Target, thioredoxin from Sulfolobales: MKAKKLILVTSESHPSHKAFLKVTEDLSKELNIEKEIKIEDYSFLTDYGEKDDFGMPFLPQLLIQTEDGKIIPVLTQMPFNQKLQPDPEKGKEEALNKIKNIT

Starting binder, a nanobody: EVKLVESGGGLVQPGGSLRLSCAASGFSIRRFQLAWYRQTPGKQRDLVADITRDGVTNYGDSVKGRFTISRDNTKNTVYLQMNSLKPEDTAVYYCTAVRFYESPSREKEVSWGQGTQVTVSS

Structure prediction before any mutation:
Amino acid sequence: MKAKKLILVTSESHPSHKAFLKVTEDLSKELNIEKEIKIEDYSFLTDYGEKDDFGMPFLPQLLIQTEDGKIIPVLTQMPFNQKLQPDPEKGKEEALNKIKNIT
Amino acid sequence: EVKLVESGGGLVQPGGSLRLSCAASGFSIRRFQLAWYRQTPGKQRDLVADITRDGVTNYGDSVKGRFTISRDNTKNTVYLQMNSLKPEDTAVYYCTAVRFYESPSREKEVSWGQGTQVTVSS
């Protein structure tokens, strides 16, 4: 069991929130691991999250916790489809590829 | 000033190859999903290929196996390698950069280049 838990840090008012939530729910089911949802936990993202171009934490971000306790971002920007709309299926694929490369 | 400039288009015979480049200035492509679209007169722009920030690629059905999208973040450039070109690939090719919402006050960002003509004719 390489990935132990999914951690989504998000805000319900963010335009990408629903897409990130869908990816998180689908990955939790597919990988059969638990998920944790953190609302506006910028302190957590300061410690473990990807930073923007100004060095500041941003949300939403999906992270994993590995069995050895590392916390690593696996999806920090939602991809767009050919109509320039959020694409959770592509986002799930991207997160899975990142998880596989970590393990 | 945010700018995307396509180059590398031209006239080529069927079966030939071209490599398109799209150079970005005024911003870093690092955090953008990048794509190539094409348009023939009187038609909507069609997706040719896209590549996410982390390198996940997607291709239109008519170009799978013949075209390859790539990105070089250090050169701030996205490429389209086009092989086995056919007359139906004749179009103006546009590159685009799309970025996610990072905060509620910043909407999505979409930038387009001016286009480069590709003509495949015997």

The target site combines an acidic loop from Glu50 to Asp53, a loop from Thr76 to Pro86, a helix bearing Lys90 and Glu94, and a patch around His14. Numbering runs sequentially along each chain, without an antibody scheme. All structures and binding outcomes here are computed, not measured. Each candidate is compared with the parent sequence, the best design up to that point.

With Q33Y in CDR1, would the binder be expected to hold the target more firmly? No, less firmly. Binder Gln33 rests on target Pro79 and hydrogen-bonds to the backbone of target Phe80. Tyrosine may be too bulky to do the same, though this candidate cannot be placed reliably on the target.

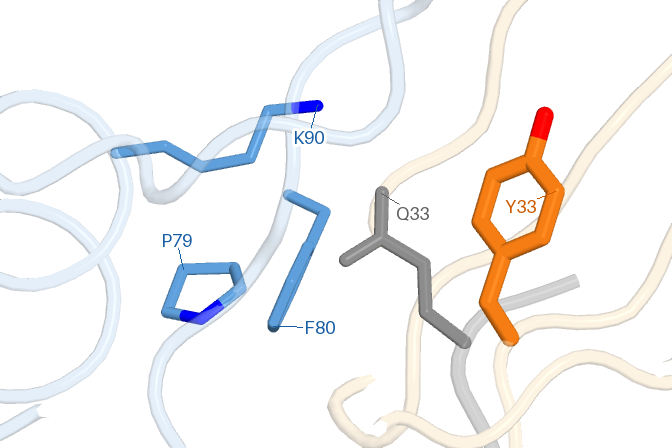
Q33Y is shown with the old side chain in gray, the new one in orange, and target Pro79, Phe80 and Lys90 in blue. Dashes in these pictures mark polar contacts in a single prediction; only those that persist from model to model count as bonds in the text.

Following Q33L, how does predicted binding compare with the parent sequence? It is worse, again with an uncertain pose. Leucine is close to glutamine in size but has no amide, so the two replacements together suggest that this polar group matters.

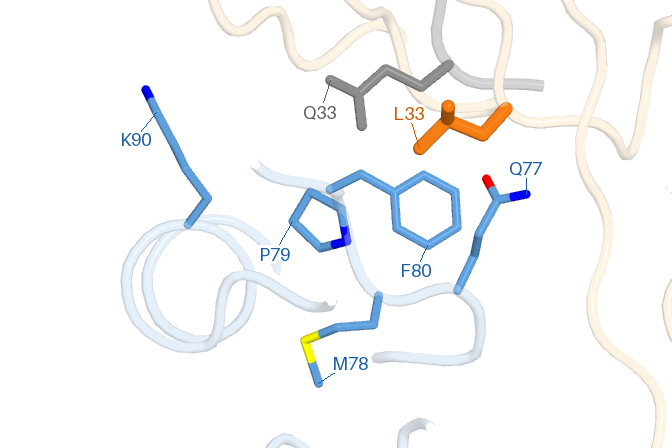
Q33L is shown with target Gln77 to Phe80 and Lys90.

Is the F100L candidate, altered in CDR3, predicted to be a stronger binder? No, weaker. Binder Phe100 lies against target Gln77, Met78 and Phe80. Leucine probably covers less of this surface than a flat ring, but there is no dependable structure to confirm it.

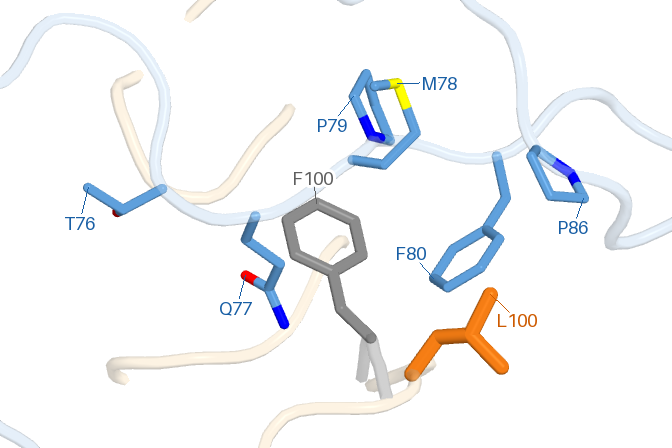
F100L is shown with target Thr76 to Phe80 and Pro86.

What verdict would you give D50E in CDR2? Unfavourable; predicted binding goes down. Binder Asp50 forms a salt bridge with target Lys90. Glutamate keeps the charge, so its extra length is the likely problem, although its placement is unresolved.

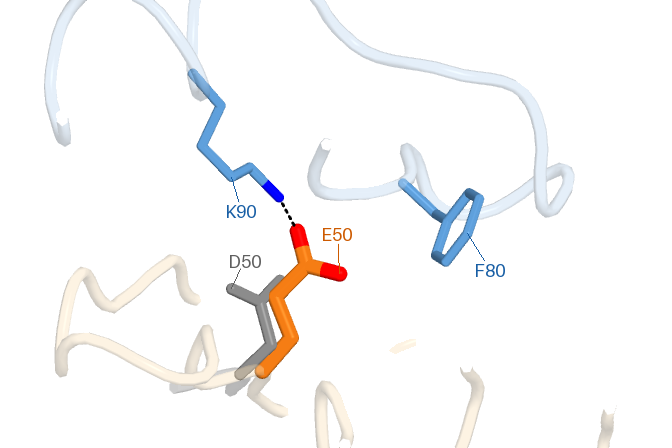
D50E is shown with target Phe80 and Lys90.

Would R31D in CDR1 give a firmer modelled grip? No, a looser one. Binder Arg31 forms salt bridges with target Glu50 and Asp53 and leans on target Asp52 and Gln77. No trustworthy pose emerges for aspartate, which this acidic loop would presumably repel.

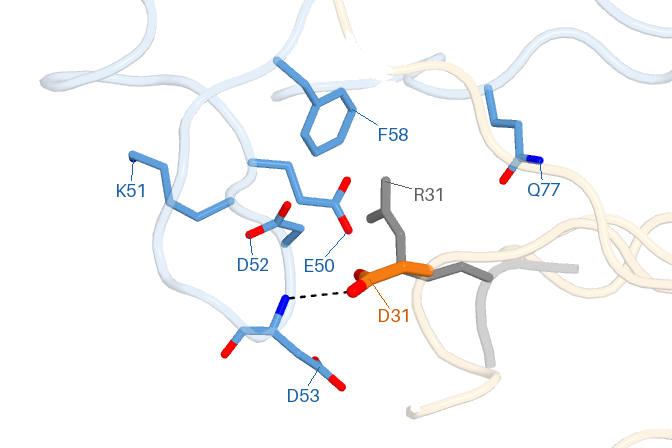
R31D is shown with target Glu50 to Asp53, Phe58 and Gln77.

After F100V, how does the binder compare with the parent sequence? It is predicted to bind worse, and its position on the target is unclear. Valine, like leucine, is hydrophobic, which suggests that the surface around target Phe80 also needs the size or shape of a ring.

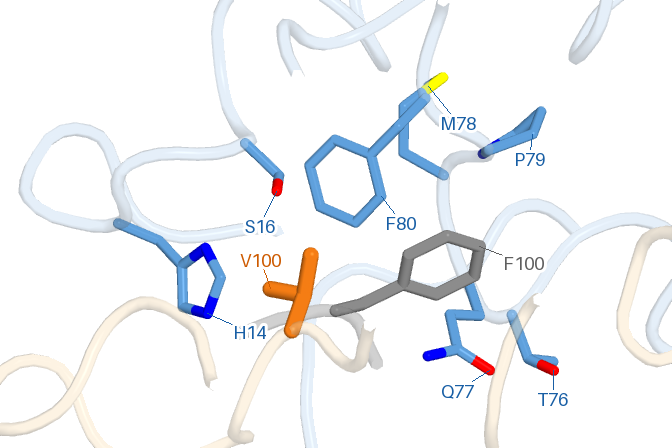
F100V is shown with target His14, Ser16 and Thr76 to Phe80.

Does N58T in CDR2 make a stronger predicted binder? Yes, stronger. Binder Asn58 only grazes target Lys90, whereas threonine hydrogen-bonds to it, perhaps because its branched side chain holds the hydroxyl in place. Binder Arg31 also gains a hydrogen bond to the backbone of target Lys51. N58T joins the parent sequence.

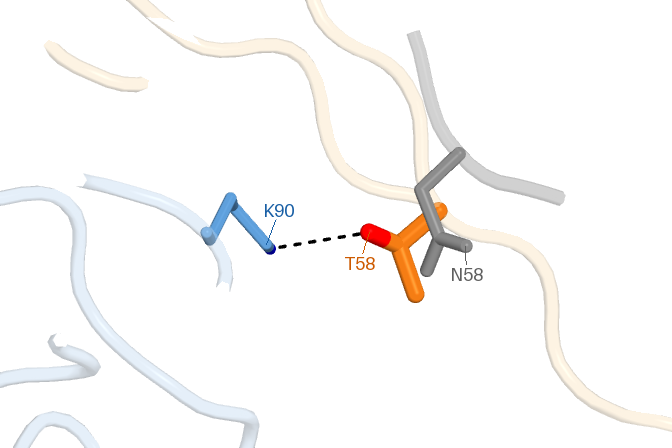
N58T is shown with target Lys90.

How would you judge F32L in CDR1? Unfavourable; computed binding falls. Binder Phe32 just brushes target Gln77, and leucine makes no lasting contact. Binder Phe100 gains packing on target Gln77 but leaves target Pro86, while binder Arg31 leaves target Asp52. The ring at position 32 may therefore support the neighbouring binder loops.

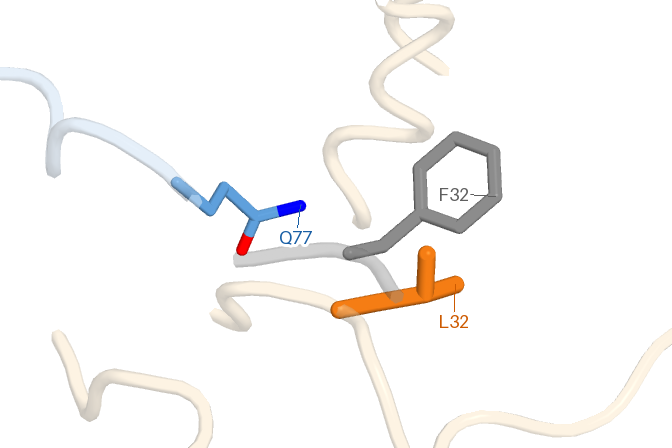
F32L is shown with target Gln77.

With R53S in CDR2, would the binder hold on more firmly? No, the predicted hold is weaker. Binder Arg53 forms a salt bridge with target Glu50 and a hydrogen bond with target Thr76, while short, neutral serine scarcely reaches target Gln77. The effect seems to spread, as binder Arg31 loses its bonds to target Lys51, Asp53 and Gln77.

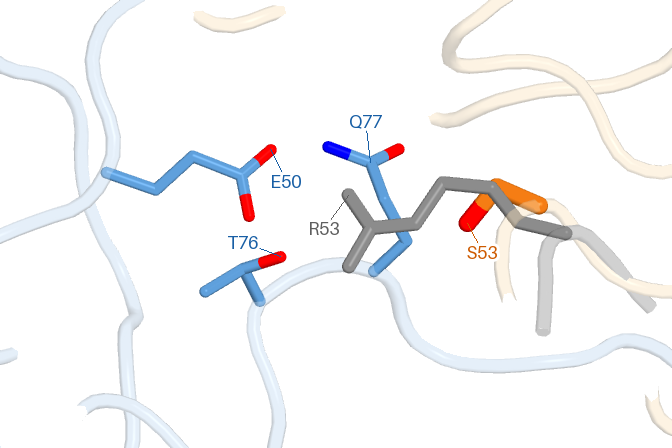
R53S is shown with target Glu50, Thr76 and Gln77.

Following T58S, where does predicted binding stand against the parent sequence? It is worse. Serine keeps the hydrogen bond to target Lys90, so that bond alone does not explain the preference. Threonine's methyl group may help orient the hydroxyl or steady the binder's strand.

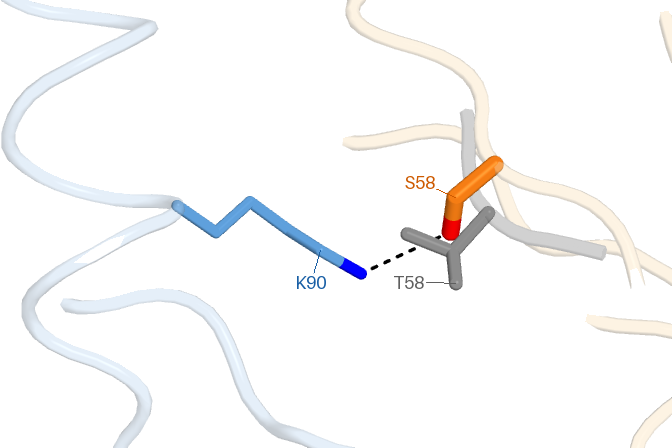
T58S is shown with target Lys90.

Is the R31N candidate expected to bind more strongly? No, more weakly. Asparagine retains a backbone hydrogen bond to target Gln77 but gives up arginine's salt bridges to target Glu50 and Asp53 and its hydrogen bond to target Lys51. Polarity without charge or reach appears insufficient here.

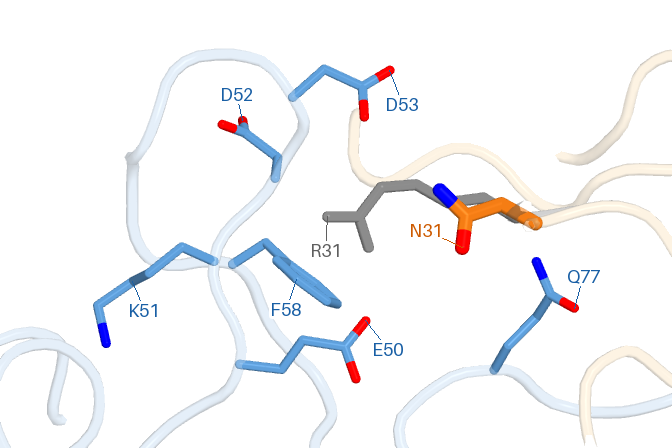
R31N is shown with target Glu50 to Asp53, Phe58 and Gln77.

What is your verdict on D54G in CDR2? Very favourable; predicted binding rises sharply. Binder Asp54 puts a negative charge close to target Glu94. Glycine removes that likely repulsion and hydrogen-bonds to the same glutamate through its backbone. Binder Arg99 gains a salt bridge to target Asp53, though some contacts lapse, including that of binder Tyr37 with target Gln82. D54G is carried forward.

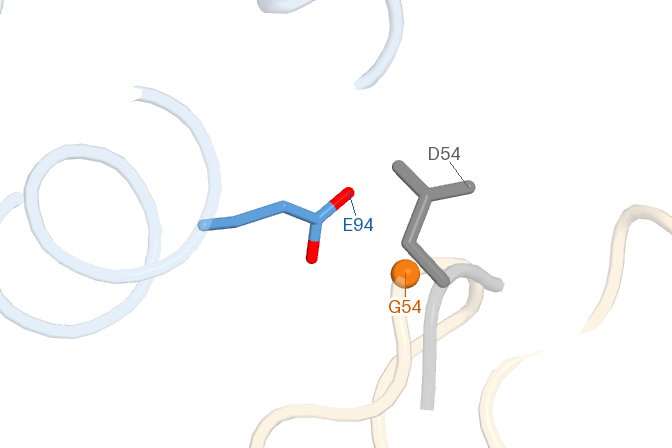
D54G is shown with target Glu94.

Would R53L tighten the modelled hold? No, it loosens it greatly. Leucine settles against target Gln77 but cannot replace the salt bridge to target Glu50. Taken with serine, this points to arginine's long, positive side chain as the useful feature.

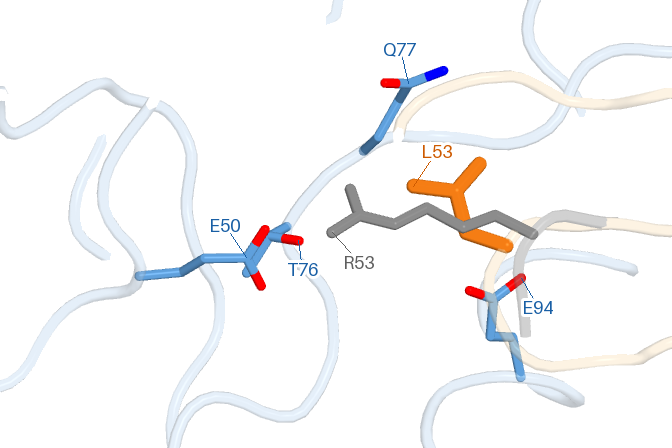
R53L is shown with target Glu50, Thr76, Gln77 and Glu94.

After R31V, how does the binder compare with the parent sequence? It is predicted to bind far worse. Valine merely skims target Gln77, and arginine's bonds to the acidic loop disappear. Acidic, polar and hydrophobic replacements all fall short, plausibly because none brings a positive charge to that loop.

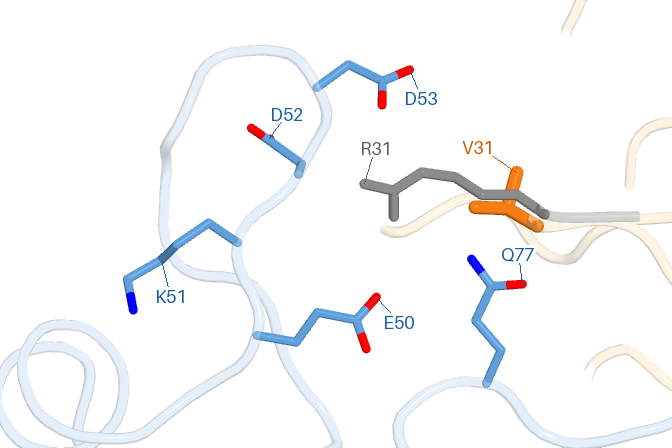
R31V is shown with target Glu50 to Asp53 and Gln77.

Does R99K in CDR3 give a stronger predicted binder? No, weaker. Lysine keeps the charge but loses the salt bridge to target Asp53, making only faint contact with target Gln77 and Phe80. Binder Arg30 pairs with that aspartate instead, apparently without making up the loss. Arginine's longer, broader tip may suit position 99 better.

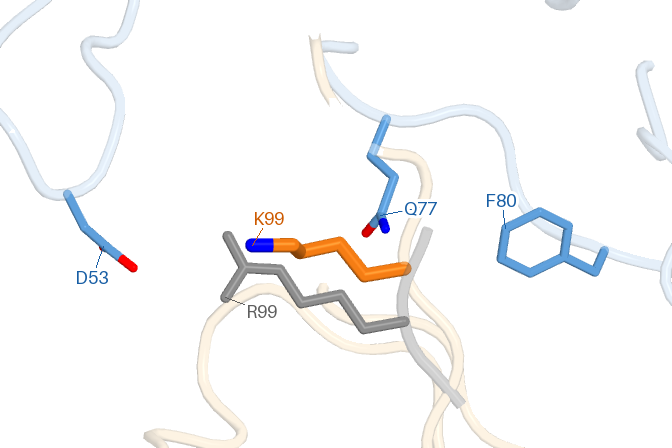
R99K is shown with target Asp53, Gln77 and Phe80.

How would you rate T52E in CDR2? Very unfavourable; computed binding drops steeply. Binder Thr52 sits against target Pro79 and hydrogen-bonds to target Glu94, whereas glutamate brings a like charge beside that acid. Probably through repulsion, the pose shifts, and binder Gly54 and Arg31 lose their bonds to target Glu94 and Glu50, respectively.

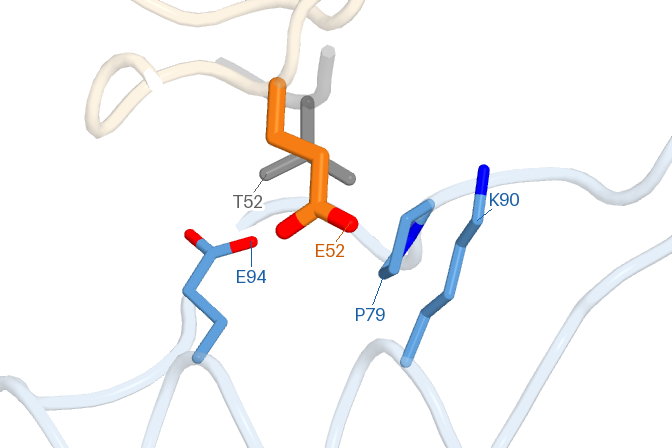
T52E is shown with target Pro79, Lys90 and Glu94.

With G54Y, would the binder be expected to hold more firmly? No, much less firmly. Tyrosine keeps the backbone hydrogen bond to target Glu94 and adds packing against target Glu94 and Lys98, so the contacts do not explain the result. Since glycine also outperforms aspartate, the loop may need a backbone shape that glycine adopts most easily.

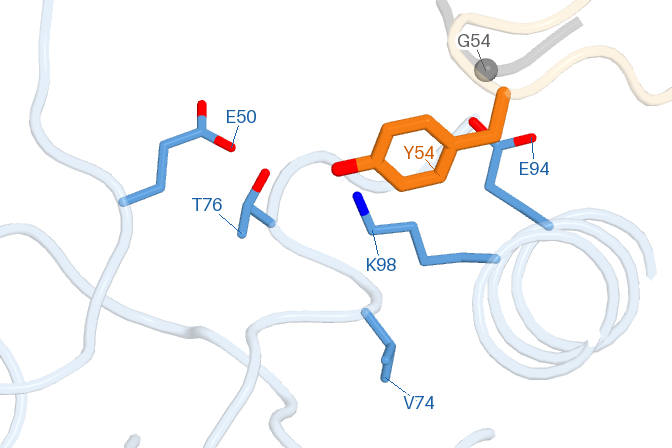
G54Y is shown with target Glu50, Val74, Thr76, Glu94 and Lys98.

Following R106G in CDR3, how does predicted binding compare with the parent sequence? It is better. Binder Arg106 has no persistent target contact, and glycine only lightly meets target His14 and Pro15, so the benefit may come indirectly from a more flexible loop. Among other changes, binder Arg30 replaces binder Arg99 at target Asp53, and binder Tyr37 regains its hydrogen bond to target Gln82. R106G enters the parent sequence.

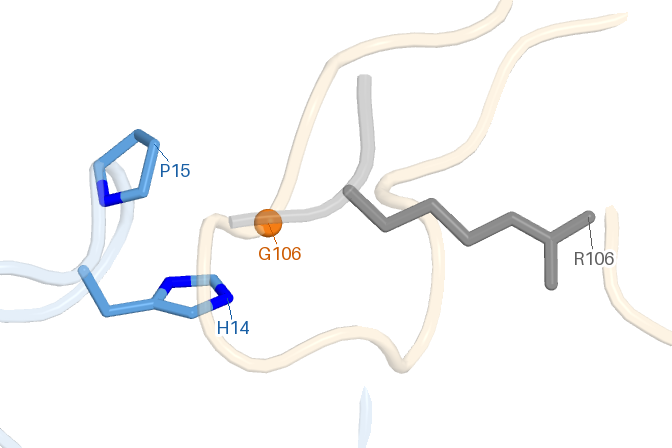
R106G is shown with target His14 and Pro15, the old binder laid onto the new pose.

Is the V98P candidate, altered in CDR3, a stronger predicted binder? No, far weaker. Proline lies against target Phe80 and Leu84 just as valine does, but binder Arg31 loses its hydrogen bond to target Lys51 and its packing on target Asp53. Proline's rigid ring and missing backbone NH may distort the base of CDR3 and disturb nearby loops.

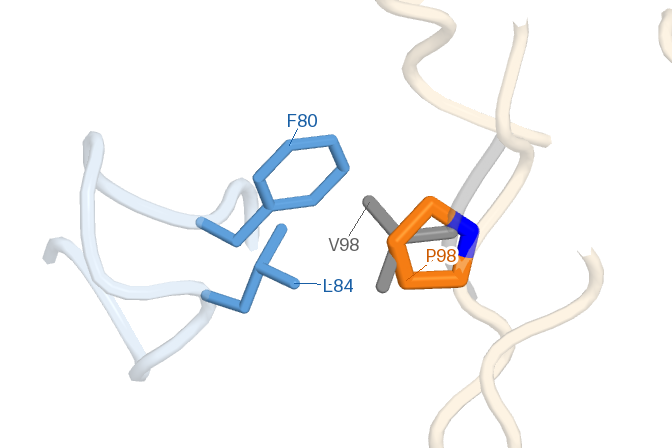
V98P is shown with target Phe80 and Leu84.

The best design overall carries the mutations N58T+D54G+R106G. Its interface is modelled with confidence, and it is predicted to bind far better than the start.

Final sequence: EVKLVESGGGLVQPGGSLRLSCAASGFSIRRFQLAWYRQTPGKQRDLVADITRGGVTTYGDSVKGRFTISRDNTKNTVYLQMNSLKPEDTAVYYCTAVRFYESPSGEKEVSWGQGTQVTVSS

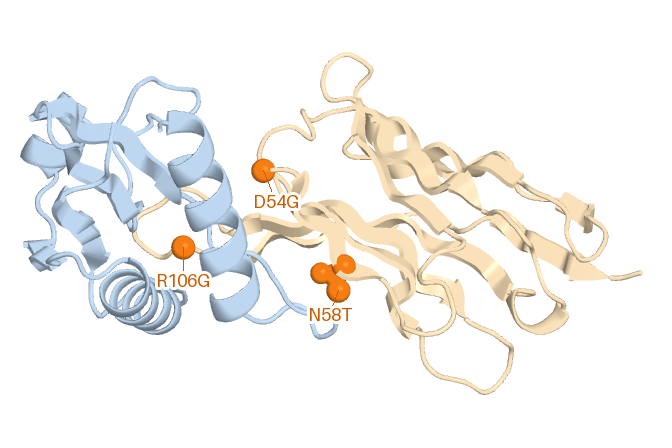
The whole final complex is shown with the target in pale blue, the binder in pale orange, and the side chains that differ from the start as orange spheres.

Against the target's acidic loop, the predictions favour long, positive side chains: binder Arg31 and Arg53, with Arg30 alongside and arginine preferred to lysine at position 99. Around target Phe80, they favour the amide of binder Gln33 and the aromatic ring of binder Phe100, with binder Val98 packing nearby and Phe32 in a probable supporting role.

On the target's helix, Lys90 is best met by binder Asp50 and Thr58, and target Glu94 by the small, neutral binder residues Thr52 and Gly54. Glycine is also preferred to arginine at binder position 106. The predictions argue against acids at binder positions 31, 52 and 54, bulky rings at 33 and 54, and proline at 98. Even mutations that keep a charge or a hydroxyl can lower predicted binding, so length and shape deserve as much attention as chemical class.